Student: What is the target?

Tutor: It is a bacterial carrier domain-containing protein, or possibly one domain of it. The site is a largely helical surface, with a hydrophobic patch bordered by acidic and basic side chains.

Student: The target sequence is: MSGSQNEKLKYELKKLIIETCRKTVTPESVSDDEPILGSDSVLGLDSLDVLELSVVFKSRYGVRIADSKEALRVMKSINTLADIIQPE

The starting nanobody is: QVQLVESGGGSVQAGGSLRLSCAASGTTLSTLIAGWFRQAPGKEREGVAAYLSEFDLTYYADSVKGRFTVSLDNAKNTVYLQMNSLKPEDTALYYCAANGPIGVYGPGGPGRTYWGQGTQVTVSA

The predicted pose of the binder on its target:
């Protein structure tokens, strides 16, 4: 089962992102397949949030992200991130 | 009001060292995240290093690991970037960024990322 099919993992990721980045939105308001980066998204993650999350995801899930460009690709959406964490 | 003031940029030959400083006011860096970004001409801005005070963890881009060290001086409320073994590829405008104090809100909820004006680092071959 890929991460994007794992509803429990995706909910935990939304909670982790909200708590880590000190956001006020609820996990229920975050779409699985829409962008999470940028001011137009519900989460509104910016470049500094991305660095913080890169470290947290490495610590929590062992995911290694080489640089900012890769981090931005990995964090496109909850579904994308979940598939990176749990590829199959 | 949060302000970030960078200093320490300049010109150096390859192999040399520089230390960048980012002095913060209006926030306490020891409770938040502070970090360094850089942008070279014609390139997108990239994260270089960050210090996650809450977790006592650090971020480094792979291109700078082993050469750059980020650190925080709580007494001076200042984050540093020690840059050793500099390469021409490190030439860029370096920016400090930090998350603002709780209670100063911007888009996306509590906390807001503040940016310094940037300090130029030029590494000649």
């Amino acid at each position: 089962m890929s991460g994007s099919q794992n509803e429990k993992l995706k909910y935990e990721l939304k909670k982790l992102i909200i708590e880590t980045c000190r956001k006020t939105v609820t996990p229920e308001s975050v779409s699985d397949d829409e962008p999470i980066l940028g001011s137009d998204s519900v989460l509104g993650l910016d470049s500094l949030d991305v660095l913080e999350l890169s470290v947290v995801f490495k610590s929590r899930y062992g995911v290694r992200i080489a640089d900012s460009k890769e981090a931005l690709r990995v964090m496109k959406s909850i579904n994308t991130l979940a598939d990176i964490i749990q590829p199959e | 009001q949060v302000q970030l003031v960078e200093s320490g940029g300049g010109s150096v030959q390859a192999g040399g060292s520089l230390r960048l400083s980012c002095a913060a006011s209006g926030t306490t860096l020891s409770t938040l995240i502070a970090g360094w970004f850089r942008q070279a001409p014609g390139k997108e801005r990239e994260g270089v290093a960050a210090y996650l005070s809450e977790f006592d963890l650090t971020y480094y881009a792979d291109s700078v690991k082993g050469r750059f060290t980020v650190s925080l001086d709580n007494a001076k409320n200042t984050v540093y970037l020690q840059m050793n073994s500099l390469k021409p590829e490190d030439t860029a405008l370096y920016y400090c960024a930090a998350n603002g104090p709780i209670g100063v809100y911007g888009p996306g909820g509590p906390g807001r990322t503040y940016w310094g004006q940037g300090t130029q680092v030029t590494v000649s071959a």

How do they meet?

Tutor: All structures and binding outcomes here are predictions, with no experimental measurements behind them. Numbering runs sequentially along each chain, without an antibody scheme. The binder's Ile33, Phe37, Leu52, Leu57 and Tyr59 cover the target's Leu48, Leu51, Glu52 and Val55. Every substitution is in the binder, and each trial is compared with the template, the best design so far.

Student: The first trial is L52Y+A98L. Leu52 rests against target Glu52 and Val55, while Ala98 grazes target Leu48. Should this pair go into affinity maturation?

Tutor: No; predicted binding is far weaker. Tyr52 also reaches target Leu51, but the pose shifts, costing the binder's Phe37 some packing and its Gly47 a backbone hydrogen bond to target Ser68. The added bulk may displace the framework.

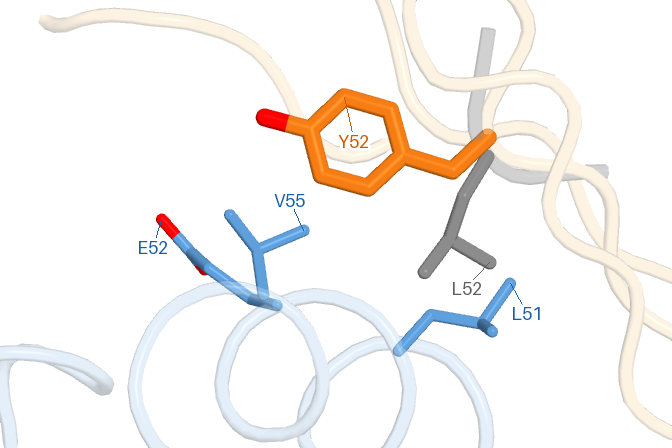
L52Y by target Leu51, Glu52 and Val55, poses overlaid, with the old side chain gray, the new orange and target residues blue. Each close-up shows one of several predicted models, with close polar atoms joined by dashes; the discussion ignores those that don't recur across predictions.

Student: L52N+N99R changes Leu52 again, along with Asn99, which lightly touches target Arg22, Leu48 and Asp49. Should it be avoided?

Tutor: Yes, predicted binding drops sharply. Arg99 forms salt bridges with target Asp49 and Glu52, but Asn52 hardly reaches target Val55 and the pose moves. Losing leucine's hydrophobic packing may outweigh the new charge pairing.

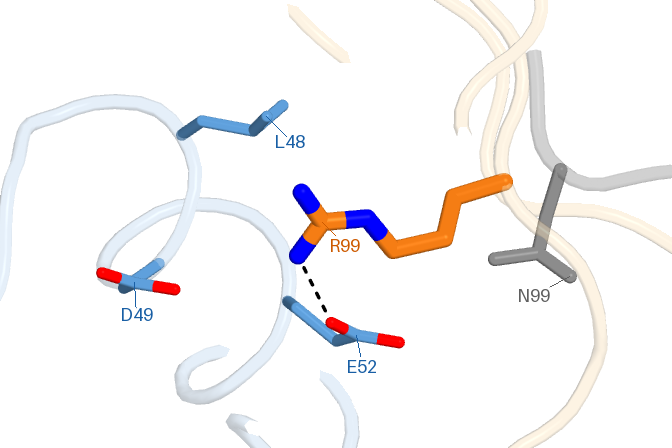
N99R by target Leu48, Asp49 and Glu52, poses overlaid.

Student: Phe55 brushes target Glu52 and Val56, and Gly108 has no steady partner. Is the binder improved by F55I+G108Y?

Tutor: It appears not; computed binding is much worse, and no reliable pose emerges. Such faint original contacts do not explain the loss.

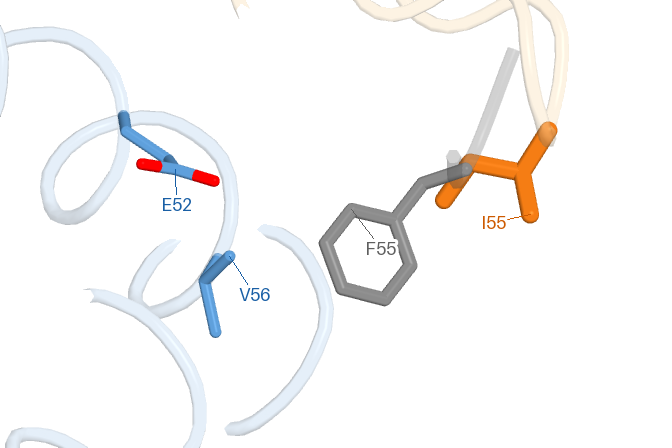
F55I by target Glu52 and Val56, placed on the template's pose.

Student: N99D+T113Y replaces Asn99 and also Thr113, which hydrogen-bonds to target Asp46 and lies against Leu48. Is it expected to enhance or reduce affinity?

Tutor: It is expected to reduce it greatly, leaving the pose uncertain. Asp99 would put negative charge near target Asp49, and tyrosine may be too large for threonine's place.

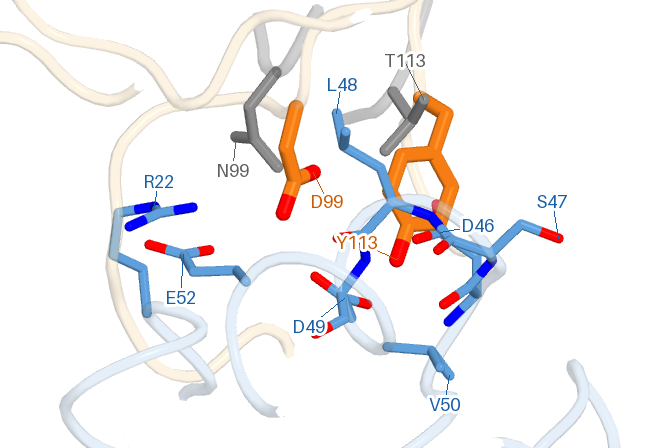
N99D+T113Y around target Asp46, Leu48 and Asp49, placed on the template's pose.

Student: Ala98 grazes target Leu48, and Pro110 grazes target Arg22. Would A98D+P110S bind less well than the template?

Tutor: Yes, far less well in the prediction, with no dependable pose. A charge near a leucine could be costly, and removing proline could loosen CDR3.

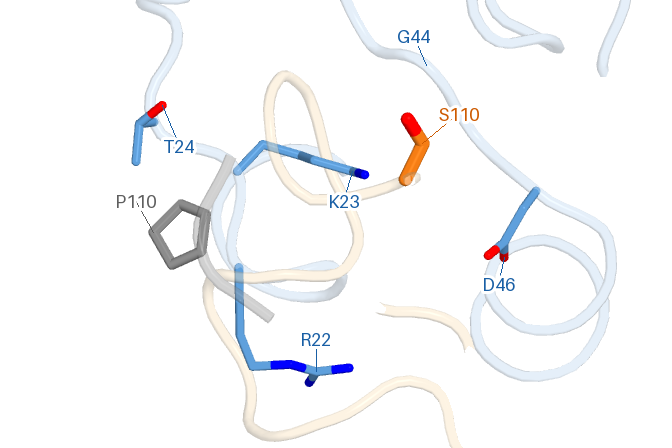
P110S near target Arg22 and Lys23, placed on the template's pose.

Student: N99R+V104L pairs the lightly engaged Asn99 with Val104, which makes no lasting contact. Should it go into maturation?

Tutor: No; it seems to undermine modelled binding severely. In a different pose, Arg99 bridges to target Asp46, Asp49 and Glu52 but approaches the positive Arg22. Leu104 stays unengaged. The contacts leave the cause unclear, and attractive salt bridges alone evidently guarantee little.

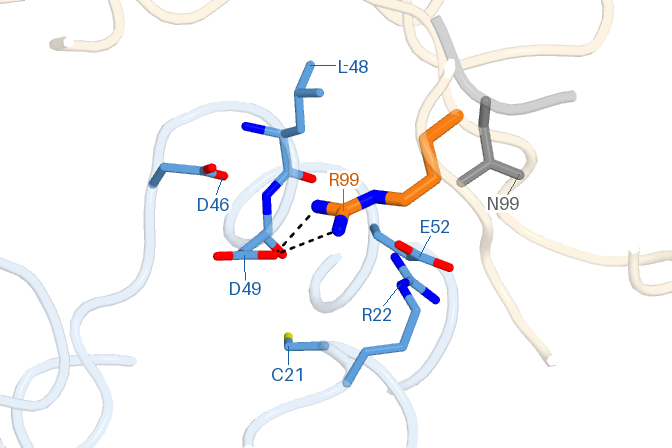
N99R among target Arg22, Asp46, Asp49 and Glu52, poses overlaid.

Student: F55Y+G108A returns to the peripheral Phe55 and the unengaged Gly108. Should it be avoided?

Tutor: Not necessarily; it is predicted to be about neutral. Tyr55 skims target Thr20 and Glu52, Ala108 finds no steady partner, and the binder's Asp62 gains a salt bridge with target Arg64. These conservative substitutions probably disturb little. The starting design remains the template.

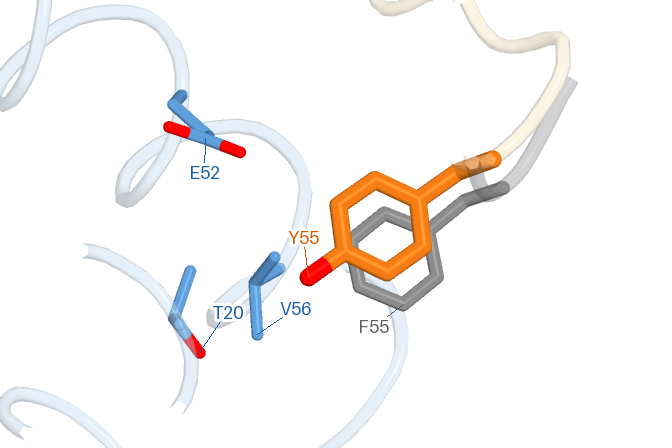
F55Y by target Thr20, Glu52 and Val56.

Student: F55S+Y59H alters Phe55 and also Tyr59, which lies across target Leu51, Ser54 and Val55. Is this an improvement?

Tutor: It appears not; predicted binding worsens greatly and the pose is unresolved. Smaller, more polar histidine may cover that hydrophobic patch poorly, though Ser55 could contribute too.

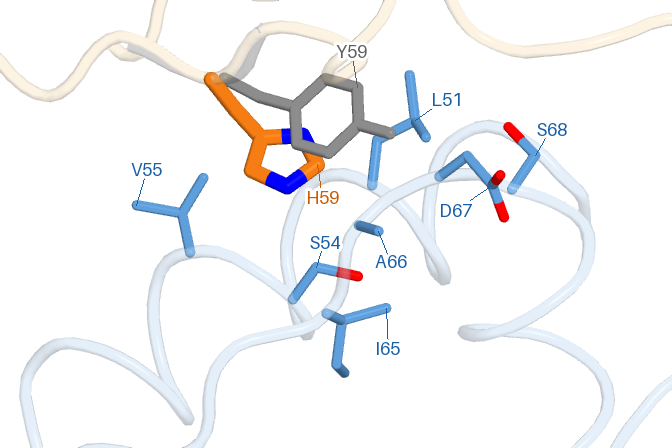
Y59H by target Leu51, Ser54 and Val55, placed on the template's pose.

Student: Ile33 presses on target Leu48 and Glu52, and Leu52 on target Glu52 and Val55. Should I expect I33R+L52I to raise or lower affinity?

Tutor: Expect a large fall, with no credible pose. Arginine might seem suited to a glutamate, but it would also put a long, charged chain against target Leu48. Isoleucine's different branching may fit poorly as well.

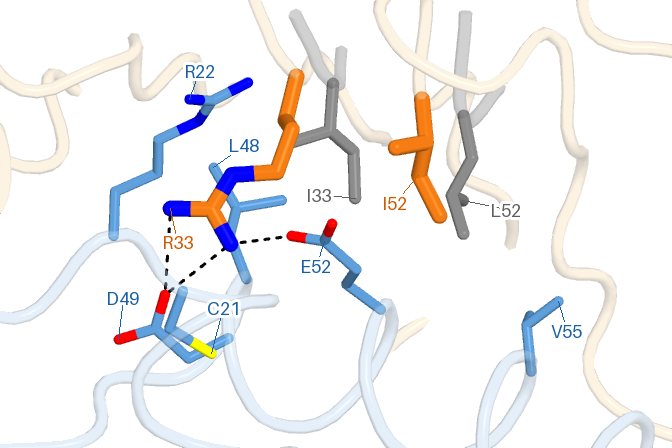
I33R+L52I around target Leu48, Glu52 and Val55.

Student: Leu57 sits on target Val55, while Gly108 has no stable contact. Would L57H+G108I bind less well?

Tutor: Yes, much less well by prediction, and the binder cannot be placed reliably. Histidine may weaken the hydrophobic contact, or a bulky replacement for glycine may distort CDR3.

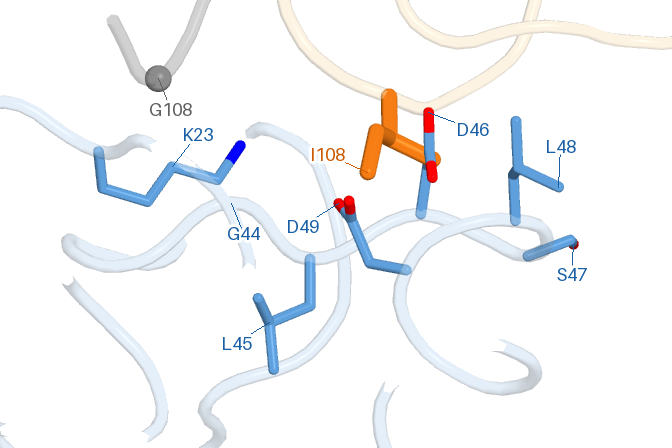
G108I near target Asp46, Ser47 and Leu48, placed on the template's pose.

Student: In L32Q+N99K, both original residues just touch target Arg22, and Asn99 also skims target Leu48 and Asp49. Should this go into maturation?

Tutor: Yes; it seems to boost predicted binding, and it becomes the template. Gln32 packs against target Arg22. Lys99 lies along target Leu48 and forms a salt bridge with Asp49, despite the like charge of Lys23 nearby. A long chain with a positive tip plausibly suits a leucine beside an aspartate, although the two substitutions' effects cannot be separated.

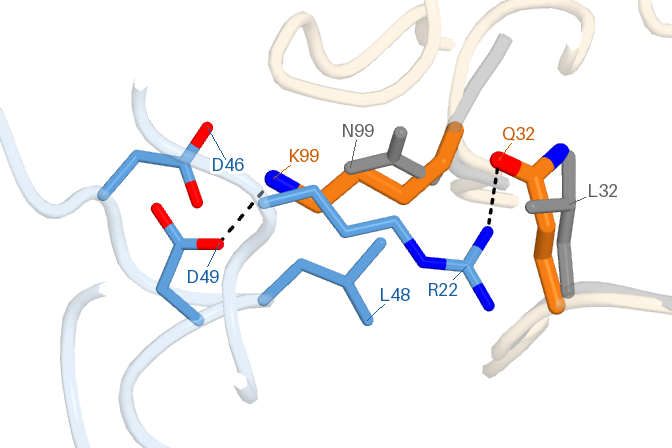
L32Q+N99K around target Arg22, Leu48 and Asp49.

Student: In this template, the backbones of Thr31 and Gly111 hydrogen-bond to target Arg22 and Lys23, respectively. Should T31E+G111D be avoided?

Tutor: Yes, computed binding falls steeply. Asp111 pairs with target Arg22, but Glu31 has no steady contact and the binder sits differently. The salt bridge probably cannot make up for the lost backbone bonds.

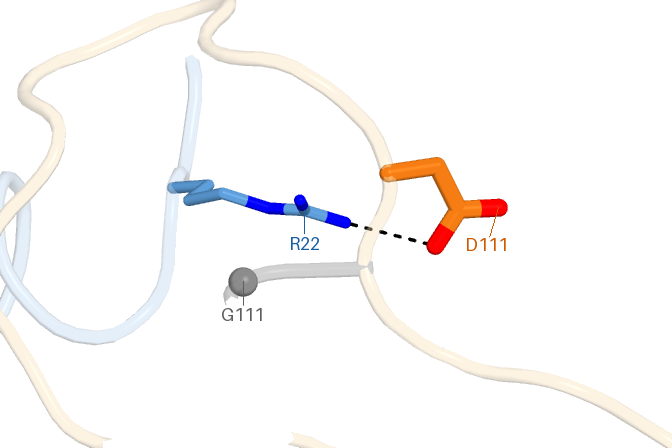
G111D by target Arg22, poses overlaid.

Student: Leu52 still meets target Glu52 and Val55, and Ile102 rests on target Arg22. Does L52P+I102L improve the binder?

Tutor: Apparently not; modelled binding is far worse, without a trustworthy pose. Proline may distort CDR2 and remove leucine's packing, though Leu102 cannot be cleared.

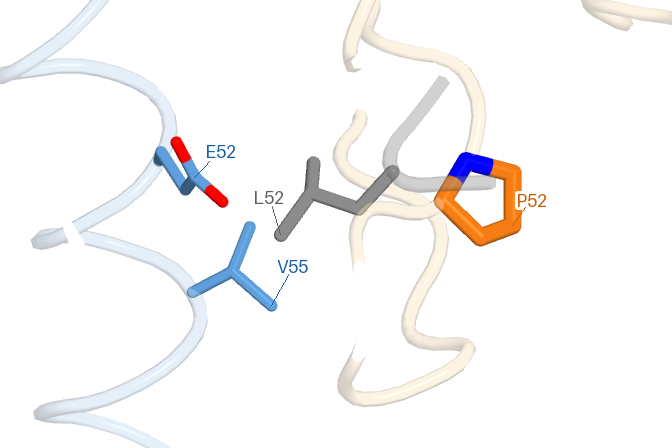
L52P by target Glu52 and Val55.

Student: I33H+K99H replaces Ile33, against target Leu48 and Glu52, and Lys99, paired with target Asp49. Is it expected to be enhancing or reducing?

Tutor: It is expected to be strongly reducing. His33 hydrogen-bonds to target Glu52 but leaves Leu48. His99 keeps touching target Leu48, with a hydrogen bond to Asp49 in place of the salt bridge. Mostly uncharged histidine probably supplies neither isoleucine's hydrophobic fit nor lysine's attraction.

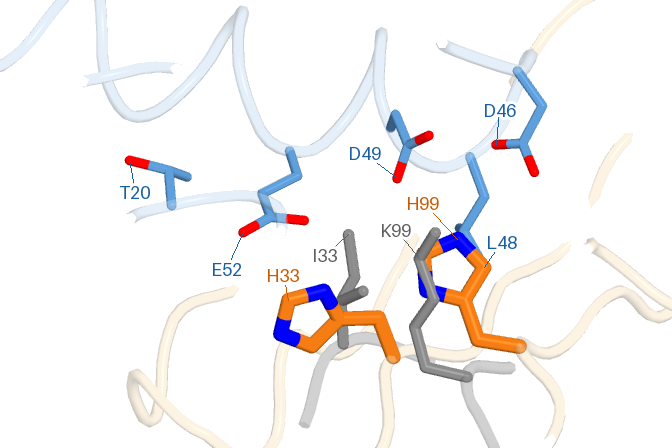
I33H+K99H around target Leu48, Asp49 and Glu52.

Student: Tyr59 now covers target Leu51 and Val55 and hydrogen-bonds to the backbone of Ser68. Thr113 engages target Asp46 and Leu48. Would Y59L+T113D bind less well?

Tutor: Yes, it is predicted to bind far less well, with no settled pose. Leucine lacks both the ring and the hydrogen-bond donor, while Asp113 would probably repel target Asp46.

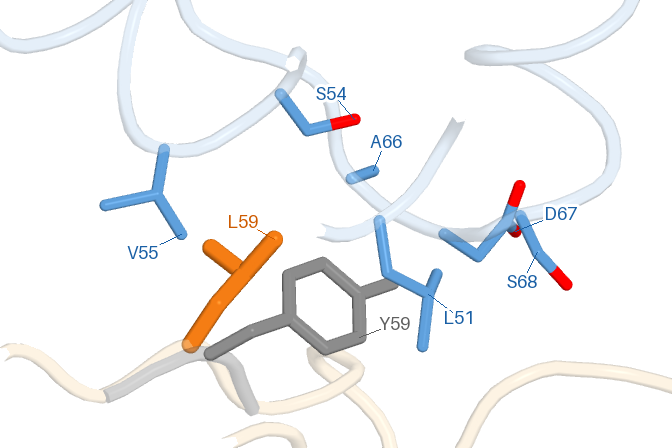
Y59L by target Leu51, Val55 and Ser68, placed on the template's pose.

Student: Y59F+A98M changes that same tyrosine, plus Ala98 at the edge of target Leu48. Does it belong in maturation?

Tutor: No; predicted binding is weaker. Phe59 covers target Leu51, Ser54 and Val55 but cannot make the hydrogen bond, and Met98 only grazes target Leu48. The binder's Thr31 also loses its bond to target Arg22. A ring alone may not suffice at position 59, though methionine could share the blame.

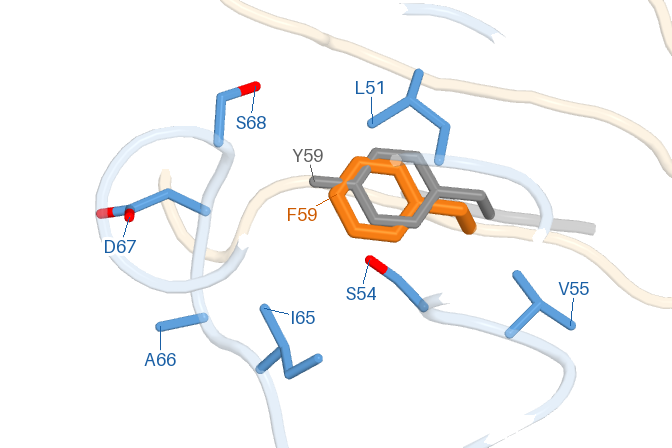
Y59F by target Leu51, Ser54, Val55 and Ser68.

Student: Y59W+K99R replaces Tyr59, with its packing and hydrogen bond, and Lys99, which meets target Leu48 and Asp49. Should it be avoided?

Tutor: No, it boosts predicted binding and becomes the template. Trp59 spreads over target Leu51, Ser54, Val55 and Asp67 and hydrogen-bonds to the backbone of Ile65. Arg99 bridges to target Asp49 and Glu52 and packs against Cys21 and Arg22, despite the latter's like charge. Tryptophan probably helps by combining a broad ring with a donor. Arg99 also appeared in two poor variants, so its value may depend on the accompanying substitutions.

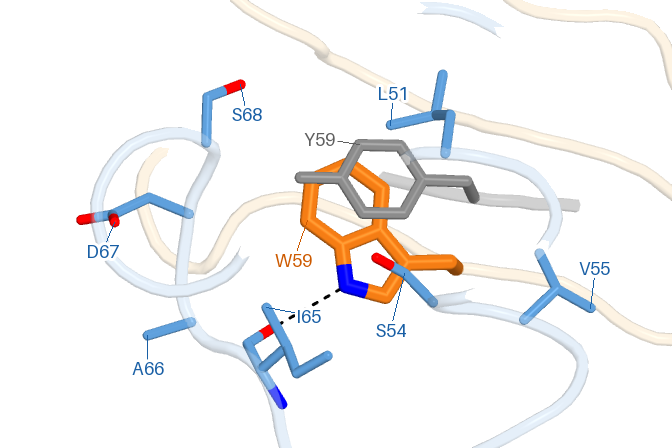
Y59W by target Leu51, Val55, Ile65 and Asp67.

Student: Which design is best overall?

Tutor: The one carrying L32Q+Y59W+N99R relative to the start. Its modelled interface is confident, and it is predicted to bind far better than the starting design.

Its sequence is: QVQLVESGGGSVQAGGSLRLSCAASGTTLSTQIAGWFRQAPGKEREGVAAYLSEFDLTWYADSVKGRFTVSLDNAKNTVYLQMNSLKPEDTALYYCAARGPIGVYGPGGPGRTYWGQGTQVTVSA

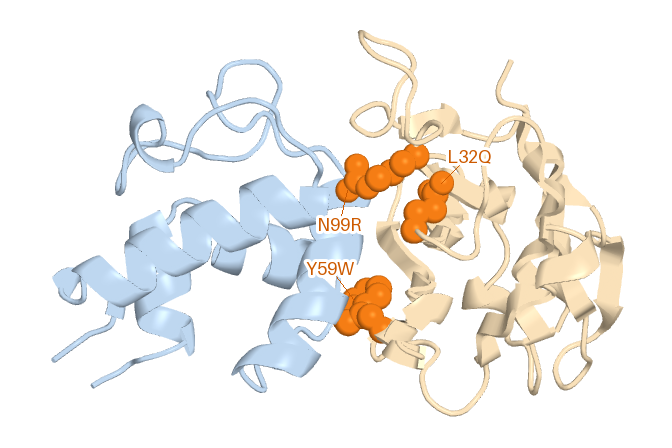
The final complex, with the target pale blue, the binder pale orange and side chains differing from the start as orange spheres.

Student: What does this target want from a binder?

Tutor: The predictions favor hydrophobic cover for target Leu48, Leu51 and Val55, supplied by the binder's Ile33, Phe37, Leu52 and Leu57, and a large aromatic hydrogen-bond donor at position 59. They favor a long, positive side chain at 99 facing target Asp49 and Glu52, and the small, polar Thr113 beside target Asp46. The binder's Thr31, Gly47 and Asp62 add backbone hydrogen bonds worth preserving.

Because substitutions came in pairs, each preference is an inference. Still, the predictions argue against polar replacements on the hydrophobic patch, replacing the binder's Leu52, acids facing the target's aspartates, extra bulk at binder positions 98 and 108, and salt bridges gained at the expense of the pose.